Student: The target is a RiboL-PSP-HEPN domain-containing protein from Acidobacteriaceae.

Target sequence: MPIIIRFDHADEIIAHFAALVTPTLDPLLSIKYAGFVAVAAVTVYEMAIKDIFMDFATKKHPVLGSITRETFDRINGRVKYKVIKEEYVPLFGNKYSTKFAKKIQQRSSEFLRLNRRDIISSYNNIVVWRNEFAHAGRVPVTATFQEVVRSYEDGKEVIKCLNSTMVR

Starting minibinder: SEKFKKLEKFAKKFIEYLKKNKDDDDDDDDIMREFKKELAELEGSEDPESNAIVKFIQLLISFNPFTHDELINILELLLELIKIIK

Predicted starting complex, target first:
């Protein structure tokens, strides 16, 4: 499943906004651009999550594919890490819950050692920023535009772990 | 630029549609196709700000992971951005 195609949509939008962020840009504009980046990031995360579960379910059985389509039809940004781990993955059985937990723990430990950042925290930060921007028009930003983009890039690792979990 | 005026007009039209259909998150395919066509005519600007905005709206329309209330909020924020850039 080419989740890379989903990420390309957000990557393209981010590249357009990043070209606008110059040293002389009004900080207010930079923060607003970061808000739109958060929305784009979570949109493609949600699409990738749906694709992963649909592709897995359809390969198992057409009936499971139909049930999965109905289950994920209206998740509307309910994609925080806790929801993926505790609600979505367990729908497919304890085997996949255990597998996902192991892959996340392994990747998070490796990423922390190499990059000194926590992929789960980064993933959840981008989701929180999307929710607050879309609902309240505010991002309670303790971060720069670059830190928001970096959080999106880090958060891809959570989606990649999910992708490698939801295989035979 | 003139592209920003067209984008502003597009966003306002889309917001008005969403407000009229606030209780129905299932959009008419023909109407959405018309919005997609109008937006596609705004592609290819020399203006990098308008290009970013076009691509962003295209993502929202194509994948539509939002309620109408959320889309309205996001589009209102985009209109505020356009006003600042102009």
């Amino acid at each position: 499943m080419p989740i890379i195609i989903r990420f390309d949509h957000a990557d393209e939008i981010i590249a357009h906004f990043a070209a606008l962020v110059t040293p002389t840009l009004d900080p207010l504009l930079s923060i607003k651009y970061a808000g739109f980046v958060a929305v784009a990031a979570v949109t493609v995360y949600e699409m990738a999550i749906k694709d992963i579960f649909m592709d897995f379910a359809t390969k198992k059985h057409p009936v499971l594919g139909s049930i999965t389509r109905e289950t994920f039809d209206r998740i509307n940004g309910r994609v925080k890490y806790k929801v993926i781990k505790e609600e979505y993955v367990p729908l497919f059985g304890n085997k996949y819950s255990t597998k996902f937990a192991k892959k996340i723990q392994q990747r998070s430990s490796e990423f922390l050692r190499l990059n000194r950042r926590d992929i789960i925290s980064s993933y959840n930060n981008i989701v929180v920023w999307r929710n607050e921007f879309a609902h309240a028009g505010r991002v309670p930003v303790t971060a720069t535009f670059q830190e928001v983009v970096r959080s999106y890039e880090d958060g891809k690792e959570v989606i990649k772990c999910l992708n490698s979990t939801m295989v035979r | 630029s003139e592209k920003f005026k067209k984008l502003e007009k597009f966003a306002k039209k889309f917001i008005e549609y969403l407000k009229k259909n606030k209780d129905d998150d299932d959009d008419d395919d023909d109407i959405m196709r018309e919005f997609k066509k109008e937006l596609a005519e705004l592609e290819g600007s020399e203006d990098p700000e308008s290009n970013a905005i076009v691509k962003f709206i295209q993502l929202l329309i194509s994948f539509n992971p939002f309620t109408h209330d959320e889309l309205i909020n996001i589009l209102e924020l985009l209109l505020e951005l356009i006003k600042i850039i102009k």

Tutor: Every structure and every effect on binding here is computed, not measured.

Student: The first candidate swaps binder Lys55 to Glu and Leu60 to Tyr in helix 3, and Leu77 to Met in helix 4. Lys55 forms a salt bridge with target Glu12 and touches His16, Leu60 grazes target Val39, and Leu77 meets target Phe36, Phe133 and Gly137. Does affinity improve?

Tutor: No, predicted affinity drops sharply. No reliable bound arrangement emerges, so contacts cannot explain the loss.

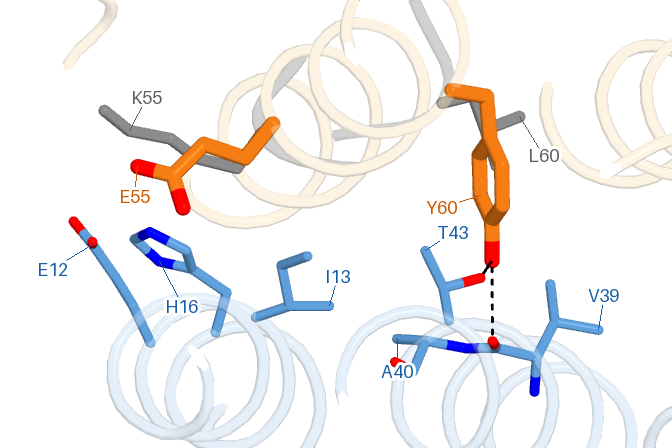
Binder Lys55 to Glu and Leu60 to Tyr near target Glu12, His16 and Val39, with old side chains gray, new ones orange and target residues blue. Throughout, dashed lines are the polar contacts of just the one model drawn; the text counts only contacts that most of the models share.

Student: Would loop Phe63 to Val, with Leu77 to Phe, loosen the binder's grip? Phe63 rests against target His9 and Met47.

Tutor: Yes, the modelled grip loosens greatly. Val63 touches target Thr43 and Met47, while Phe77 keeps leucine's partners and adds target Arg138 and Val139. The ring may be too bulky there, but neither swap is tested alone.

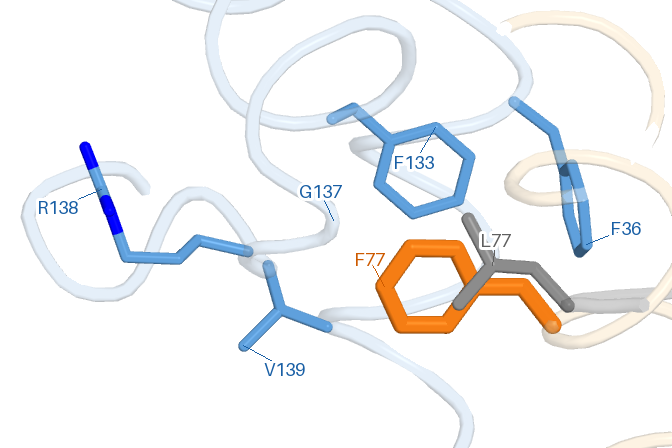
Binder Leu77 to Phe near target Phe36, Phe133 and Arg138.

Student: Do Lys55 to Met, Phe63 to Glu and Leu81 to Phe strengthen or weaken binding? Leu81, in helix 4, lies against target Lys32, Tyr33 and Phe36.

Tutor: They are predicted to weaken it severely. The binder has no dependable placement, leaving the cause unclear.

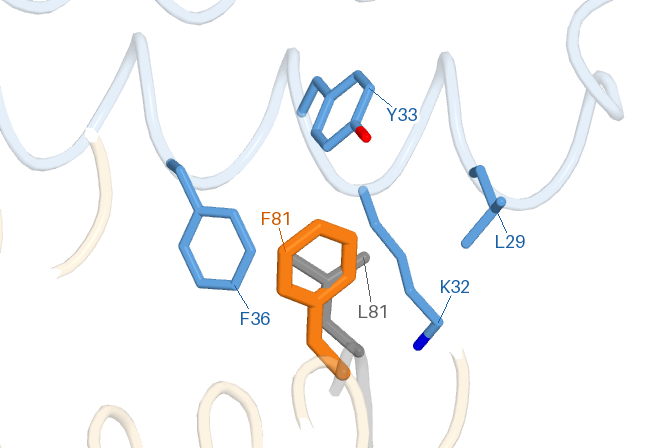
Binder Leu81 to Phe near target Lys32, Tyr33 and Phe36.

Student: What is your verdict on Pro48 to Gly and Leu78 to Tyr? Pro48, in helix 3, touches target Leu20, and Leu78, in helix 4, touches target Phe36.

Tutor: Unfavourable; computed binding falls steeply. Gly48 only brushes Leu20. Tyr78 still meets Phe36, but binder Leu77 loses it. Tyrosine may crowd that patch, or glycine may destabilize its helix.

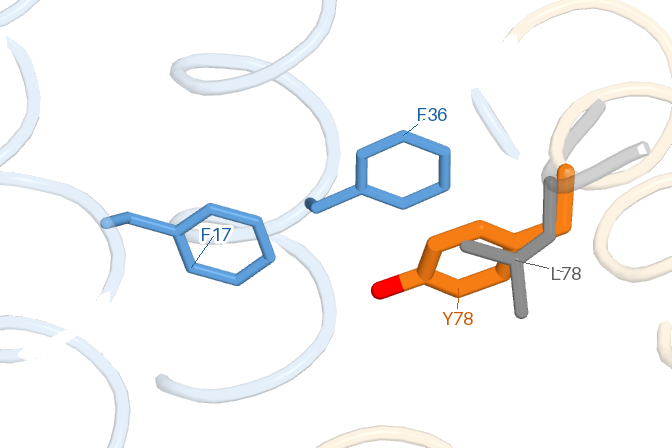
Binder Leu78 to Tyr near target Phe17 and Phe36.

Student: Does affinity improve with Leu59 to Gly and Ile84 to Pro? Leu59, in helix 3, nestles against target Ile13, Ala40 and Thr43, and Ile84, in helix 4, against target Leu29 and Lys32.

Tutor: No, expected affinity is far lower. Gly59 merely skims target His9, and Pro84 holds no lasting contact. Both swaps remove hydrophobic packing and tend to disrupt helices, so either could be responsible.

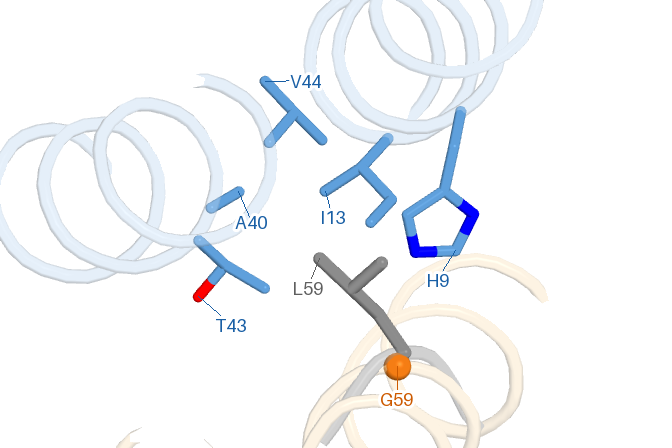
Binder Leu59 to Gly near target Ile13, Ala40 and Thr43.

Student: Would Phe63 to Tyr, Phe66 to Tyr and Ile84 to Val cost any grip? Phe66, in the loop, leans on target Val39 and Arg130.

Tutor: No, the predicted grip stays about the same. Tyr63 hydrogen-bonds to target His9, and Tyr66 to target Thr43 and the Val39 backbone. However, Val84 loses target Lys32, and binder Glu70 and Asn73 lose polar contacts, perhaps cancelling the gains. The starting sequence remains the working design.

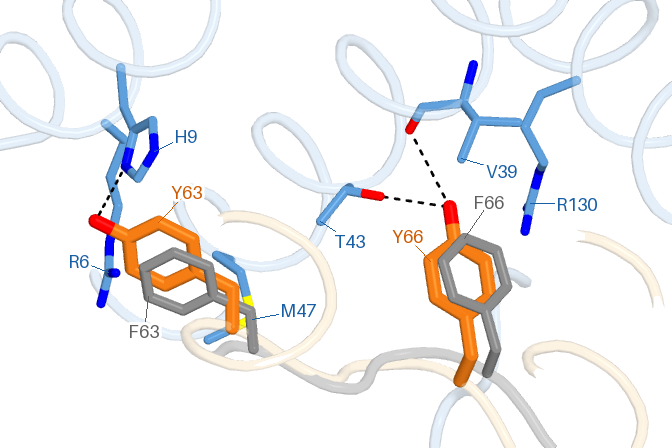
Binder Phe63 to Tyr and Phe66 to Tyr near target His9, Val39 and Thr43.

Student: Do Leu78 to Ile, beside target Phe36, and Ile84 to Leu, beside target Leu29 and Lys32, strengthen or weaken binding?

Tutor: They are predicted to strengthen it. Both keep those partners, Leu84 also reaches target Leu28, and binder Phe56 gains target Ala40. Different branching at the same size plausibly improves the hydrophobic fit. Both swaps enter the working design.

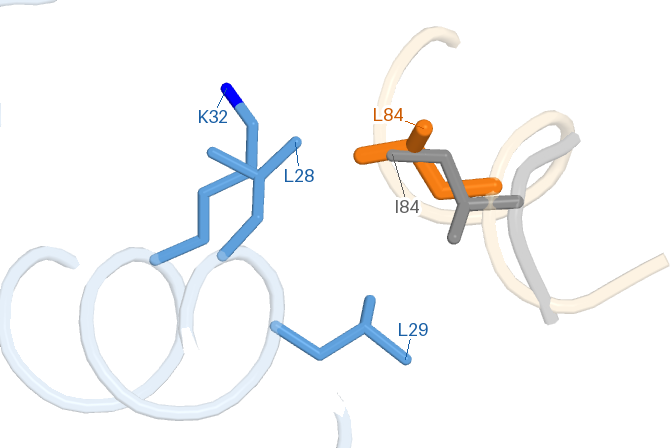
Binder Ile84 to Leu near target Leu28, Leu29 and Lys32.

Student: How would you judge Lys55 to Asn with Phe66 to Trp? These replace the partner of target Glu12 and the ring against target Val39 and Arg130.

Tutor: Unfavourably; modelled binding goes far down. Asn55 hydrogen-bonds to target His16 but loses Glu12. Trp66 keeps its neighbours and hydrogen-bonds to target Thr43. Shortening one side chain or enlarging the other may hurt, but the contacts do not settle which.

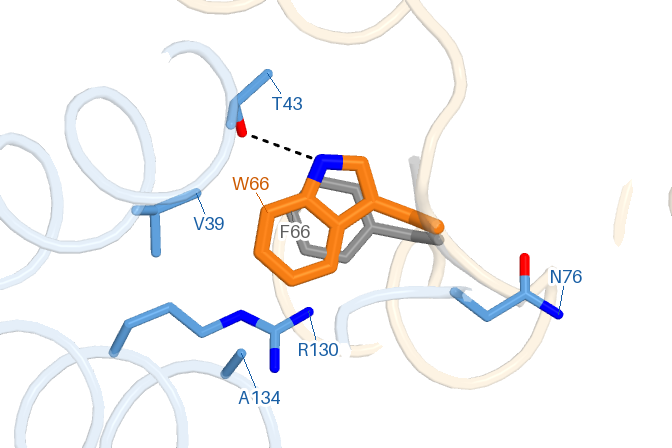
Binder Phe66 to Trp near target Val39, Thr43 and Arg130.

Student: Do Pro65 to Thr, Leu77 to Asn and Leu81 to Val improve affinity? Loop Pro65 touches target Thr43, Leu77 meets target Phe36, Phe133 and Gly137, and Leu81 now meets target Tyr33 and Phe36.

Tutor: Yes, predicted affinity improves, and all three join the working design. Thr65 contacts target Glu46 and Met47, and its backbone hydrogen-bonds to target Arg130. Asn77 keeps Phe133 and hydrogen-bonds to target Lys32, while Val81 sits against target Leu29, Lys32 and Phe36. Binder Asn64 also gains a hydrogen bond to target Arg74. Removing proline may let the loop settle, and smaller side chains may seat helix 4 better, though no swap earns individual credit.

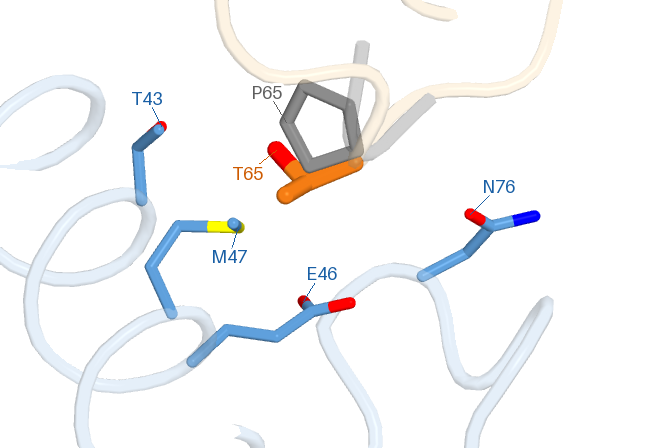
Binder Pro65 to Thr near target Thr43, Glu46 and Met47.

Student: Would Asn73 to Val and Ile74 to Val, in helix 4, loosen the grip? Asn73 hydrogen-bonds to the backbone of target Ala134 and His135, and Ile74 contacts target Val39, Phe133 and Ala134.

Tutor: No, the computed grip roughly matches the working design's. Val73 trades the hydrogen bonds for packing against Ala134, and Val74 loses Val39, suggesting those contacts are dispensable.

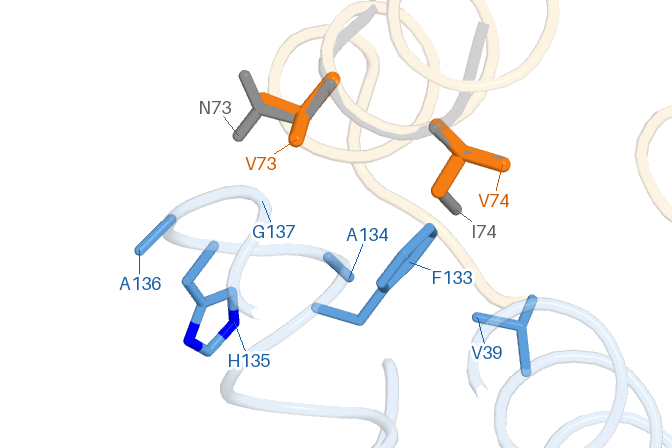
Binder Asn73 to Val and Ile74 to Val near target Val39, Phe133 and Ala134.

Student: Do Arg33 to Ala and Asn51 to Ser strengthen or weaken binding? Binder Arg33, in helix 2, has no stable target contact, and Asn51, in helix 3, grazes target His16.

Tutor: Neither; predicted binding stays about level. Ala33 remains off the interface and Ser51 at its edge, which probably explains it.

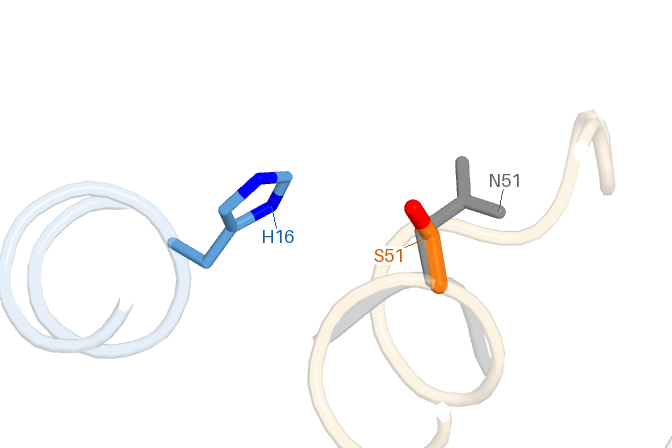
Binder Asn51 to Ser near target His16.

Student: What verdict do Ile53 to Leu and Phe63 to Gly get? Ile53, in helix 3, brushes target Phe17, and Phe63 now covers target His9, Thr43 and Met47.

Tutor: Neutral; modelled binding is flat. Gly63 scarcely reaches Met47, but Leu53 engages target Phe17 and Phe36, and binder Leu59 gains target Ile13, Val44 and Met47. That repacking may compensate for the missing ring.

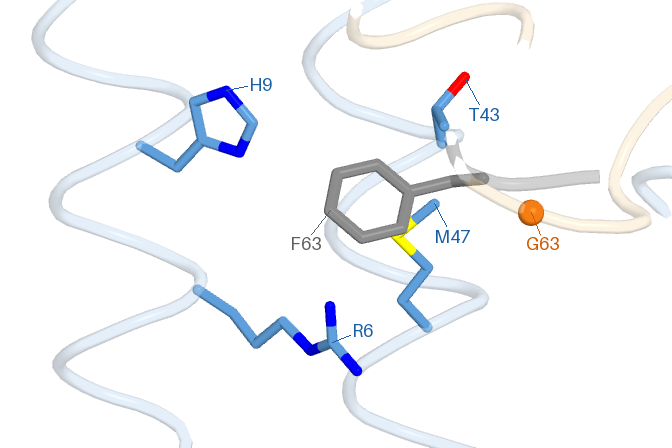
Binder Phe63 to Gly near target His9, Thr43 and Met47.

Student: Does affinity improve with Lys55 to Leu and Asn73 to Val, replacing the residues bonded to target Glu12 and the target backbone at Ala134 and His135?

Tutor: No, expected affinity is steady. Leu55 lies against target Glu12 and His16, and Val73 against Ala134. Nonpolar packing can apparently stand in for the salt bridge.

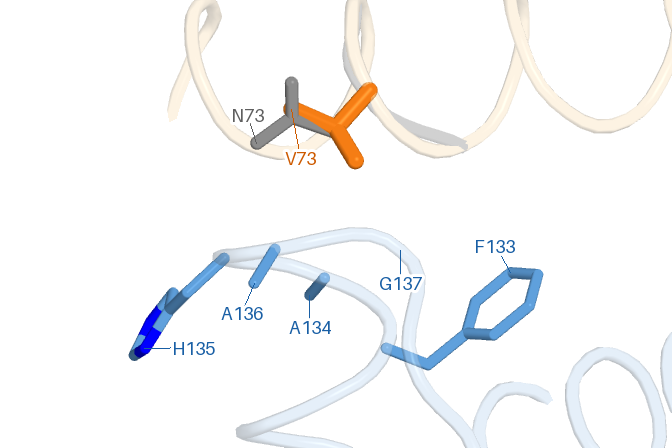
Binder Asn73 to Val near target Ala134 and His135.

Student: Would Glu49 to Val, again with Asn73 to Val, lose grip? Glu49, in helix 3, touches target Leu20.

Tutor: No, the predicted grip hardly changes. Val49 keeps Leu20 and Val73 again meets target Ala134, so neither position seems to need a polar side chain.

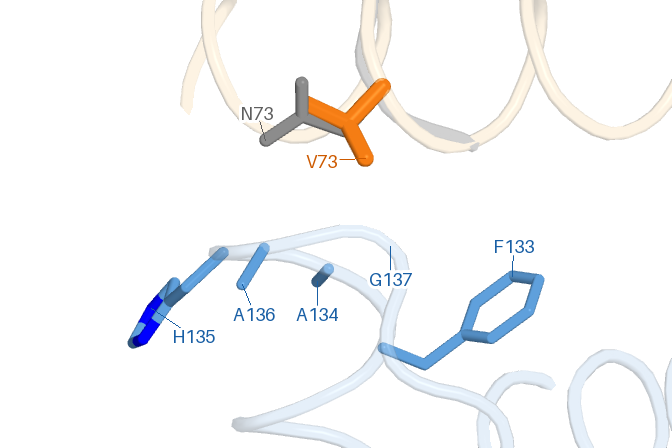
Binder Asn73 to Val beside target Phe133 through Gly137.

Student: Is binding stronger or weaker with Pro48 to Lys, Phe63 to Gly and Ile74 to Val? Their current target partners include Leu20, His9 and Val39, respectively.

Tutor: Neither; computed binding is similar. Those contacts fade, as does binder Lys55's salt bridge. Binder Leu59 gains target Ile13 and Val44, and the backbone of binder Asn64 hydrogen-bonds to target Lys50, possibly balancing the losses.

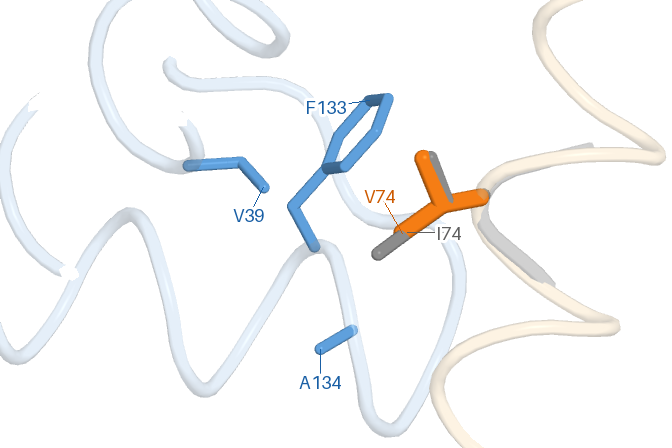
Binder Ile74 to Val near target Val39, Phe133 and Ala134.

Student: What is the verdict on Leu39 to Ala, Glu41 to Lys and Lys55 to Leu? The first two sit in binder helix 2 without lasting target contacts, while Lys55 pairs with target Glu12.

Tutor: Neutral; predicted binding holds level. Ala39 and Lys41 stay off the interface, and Leu55 rests on target Glu12 and His16, again suggesting that the charge is optional.

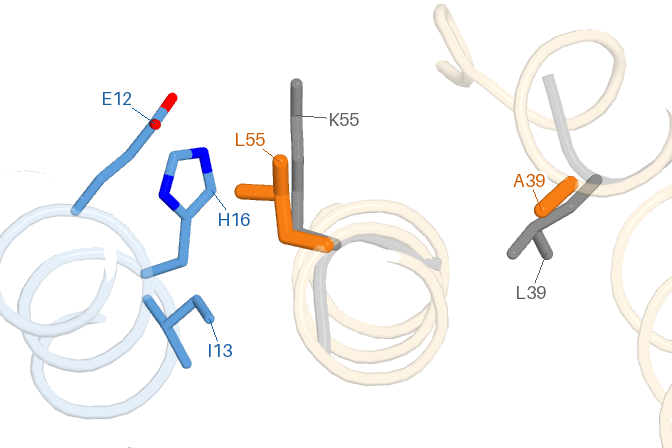
Binder Lys55 to Leu and Leu39 to Ala, with target Glu12, Ile13 and His16.

Student: Do Phe63 to Gly and Glu76 to Lys raise affinity? Phe63 covers target His9, Thr43 and Met47, whereas Glu76, in helix 4, has no consistent target partner.

Tutor: No, modelled affinity is about unchanged. Lys76 finds no partner either, and Gly63 only skims Met47. Binder Leu59 again picks up target Ile13, Val44 and Met47, probably compensating.

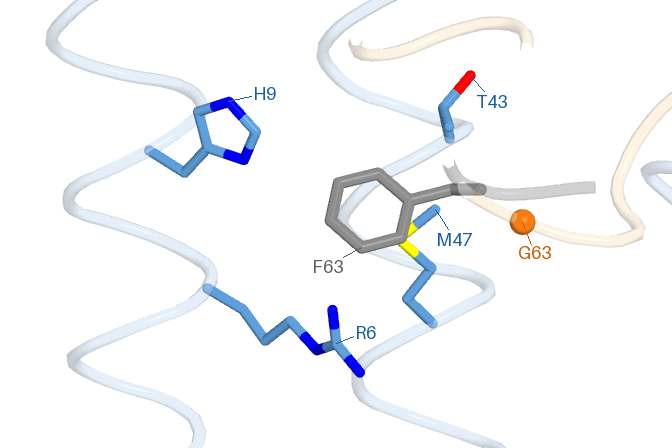
Binder Phe63 to Gly near target Arg6, His9, Thr43 and Met47.

Student: Would Glu16 to Ala and Asn64 to Gln loosen the grip? Binder Glu16, in helix 1, is off the interface, and loop Asn64 hydrogen-bonds to target Arg74.

Tutor: No, the expected grip stays much the same. Ala16 remains uninvolved, and Gln64 just brushes target Arg74 and Asn76, so that hydrogen bond seems to add little.

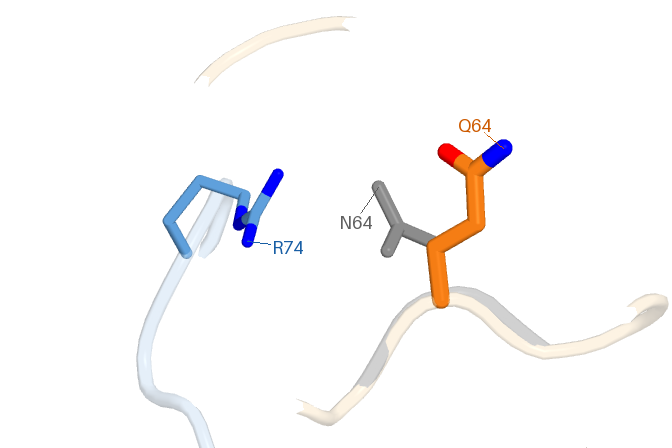
Binder Asn64 to Gln near target Arg74.

Student: Which design is best overall?

Tutor: The working design carrying Pro65 to Thr, Leu77 to Asn, Leu78 to Ile, Leu81 to Val and Ile84 to Leu. It is predicted to bind far better than the start, with a confidently modelled interface.

Final sequence: SEKFKKLEKFAKKFIEYLKKNKDDDDDDDDIMREFKKELAELEGSEDPESNAIVKFIQLLISFNTFTHDELINILENILEVIKLIK

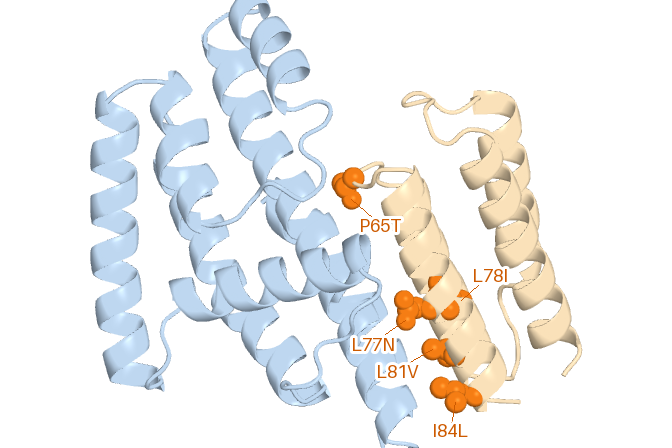
The whole final complex, with the target pale blue, the binder pale orange and side chains that differ from the start as orange spheres.

Student: What does this target want from a binder?

Tutor: The predictions favour a hydrophobic core, with binder Phe56 against target Phe17, Phe36, Val39 and Ala40, and binder Leu59 against target His9, Ala40 and Thr43. Along helix 4, they favour aliphatic Ile78, Val81 and Leu84 over target Phe36, Leu29 and Leu28, with polar Asn77 bonding to target Lys32. In the loop, they favour Thr65 with Phe66 retained, both contacting target Arg130, which also pairs with binder Glu70.

Binder positions 55, 63 and 73 are more forgiving, accepting leucine, glycine and valine, respectively, in the improved design. The predictions argue against aromatic rings at binder positions 77, 78 and 81, glycine at 59 and proline at 84, although each of those warnings comes from swaps made in combination.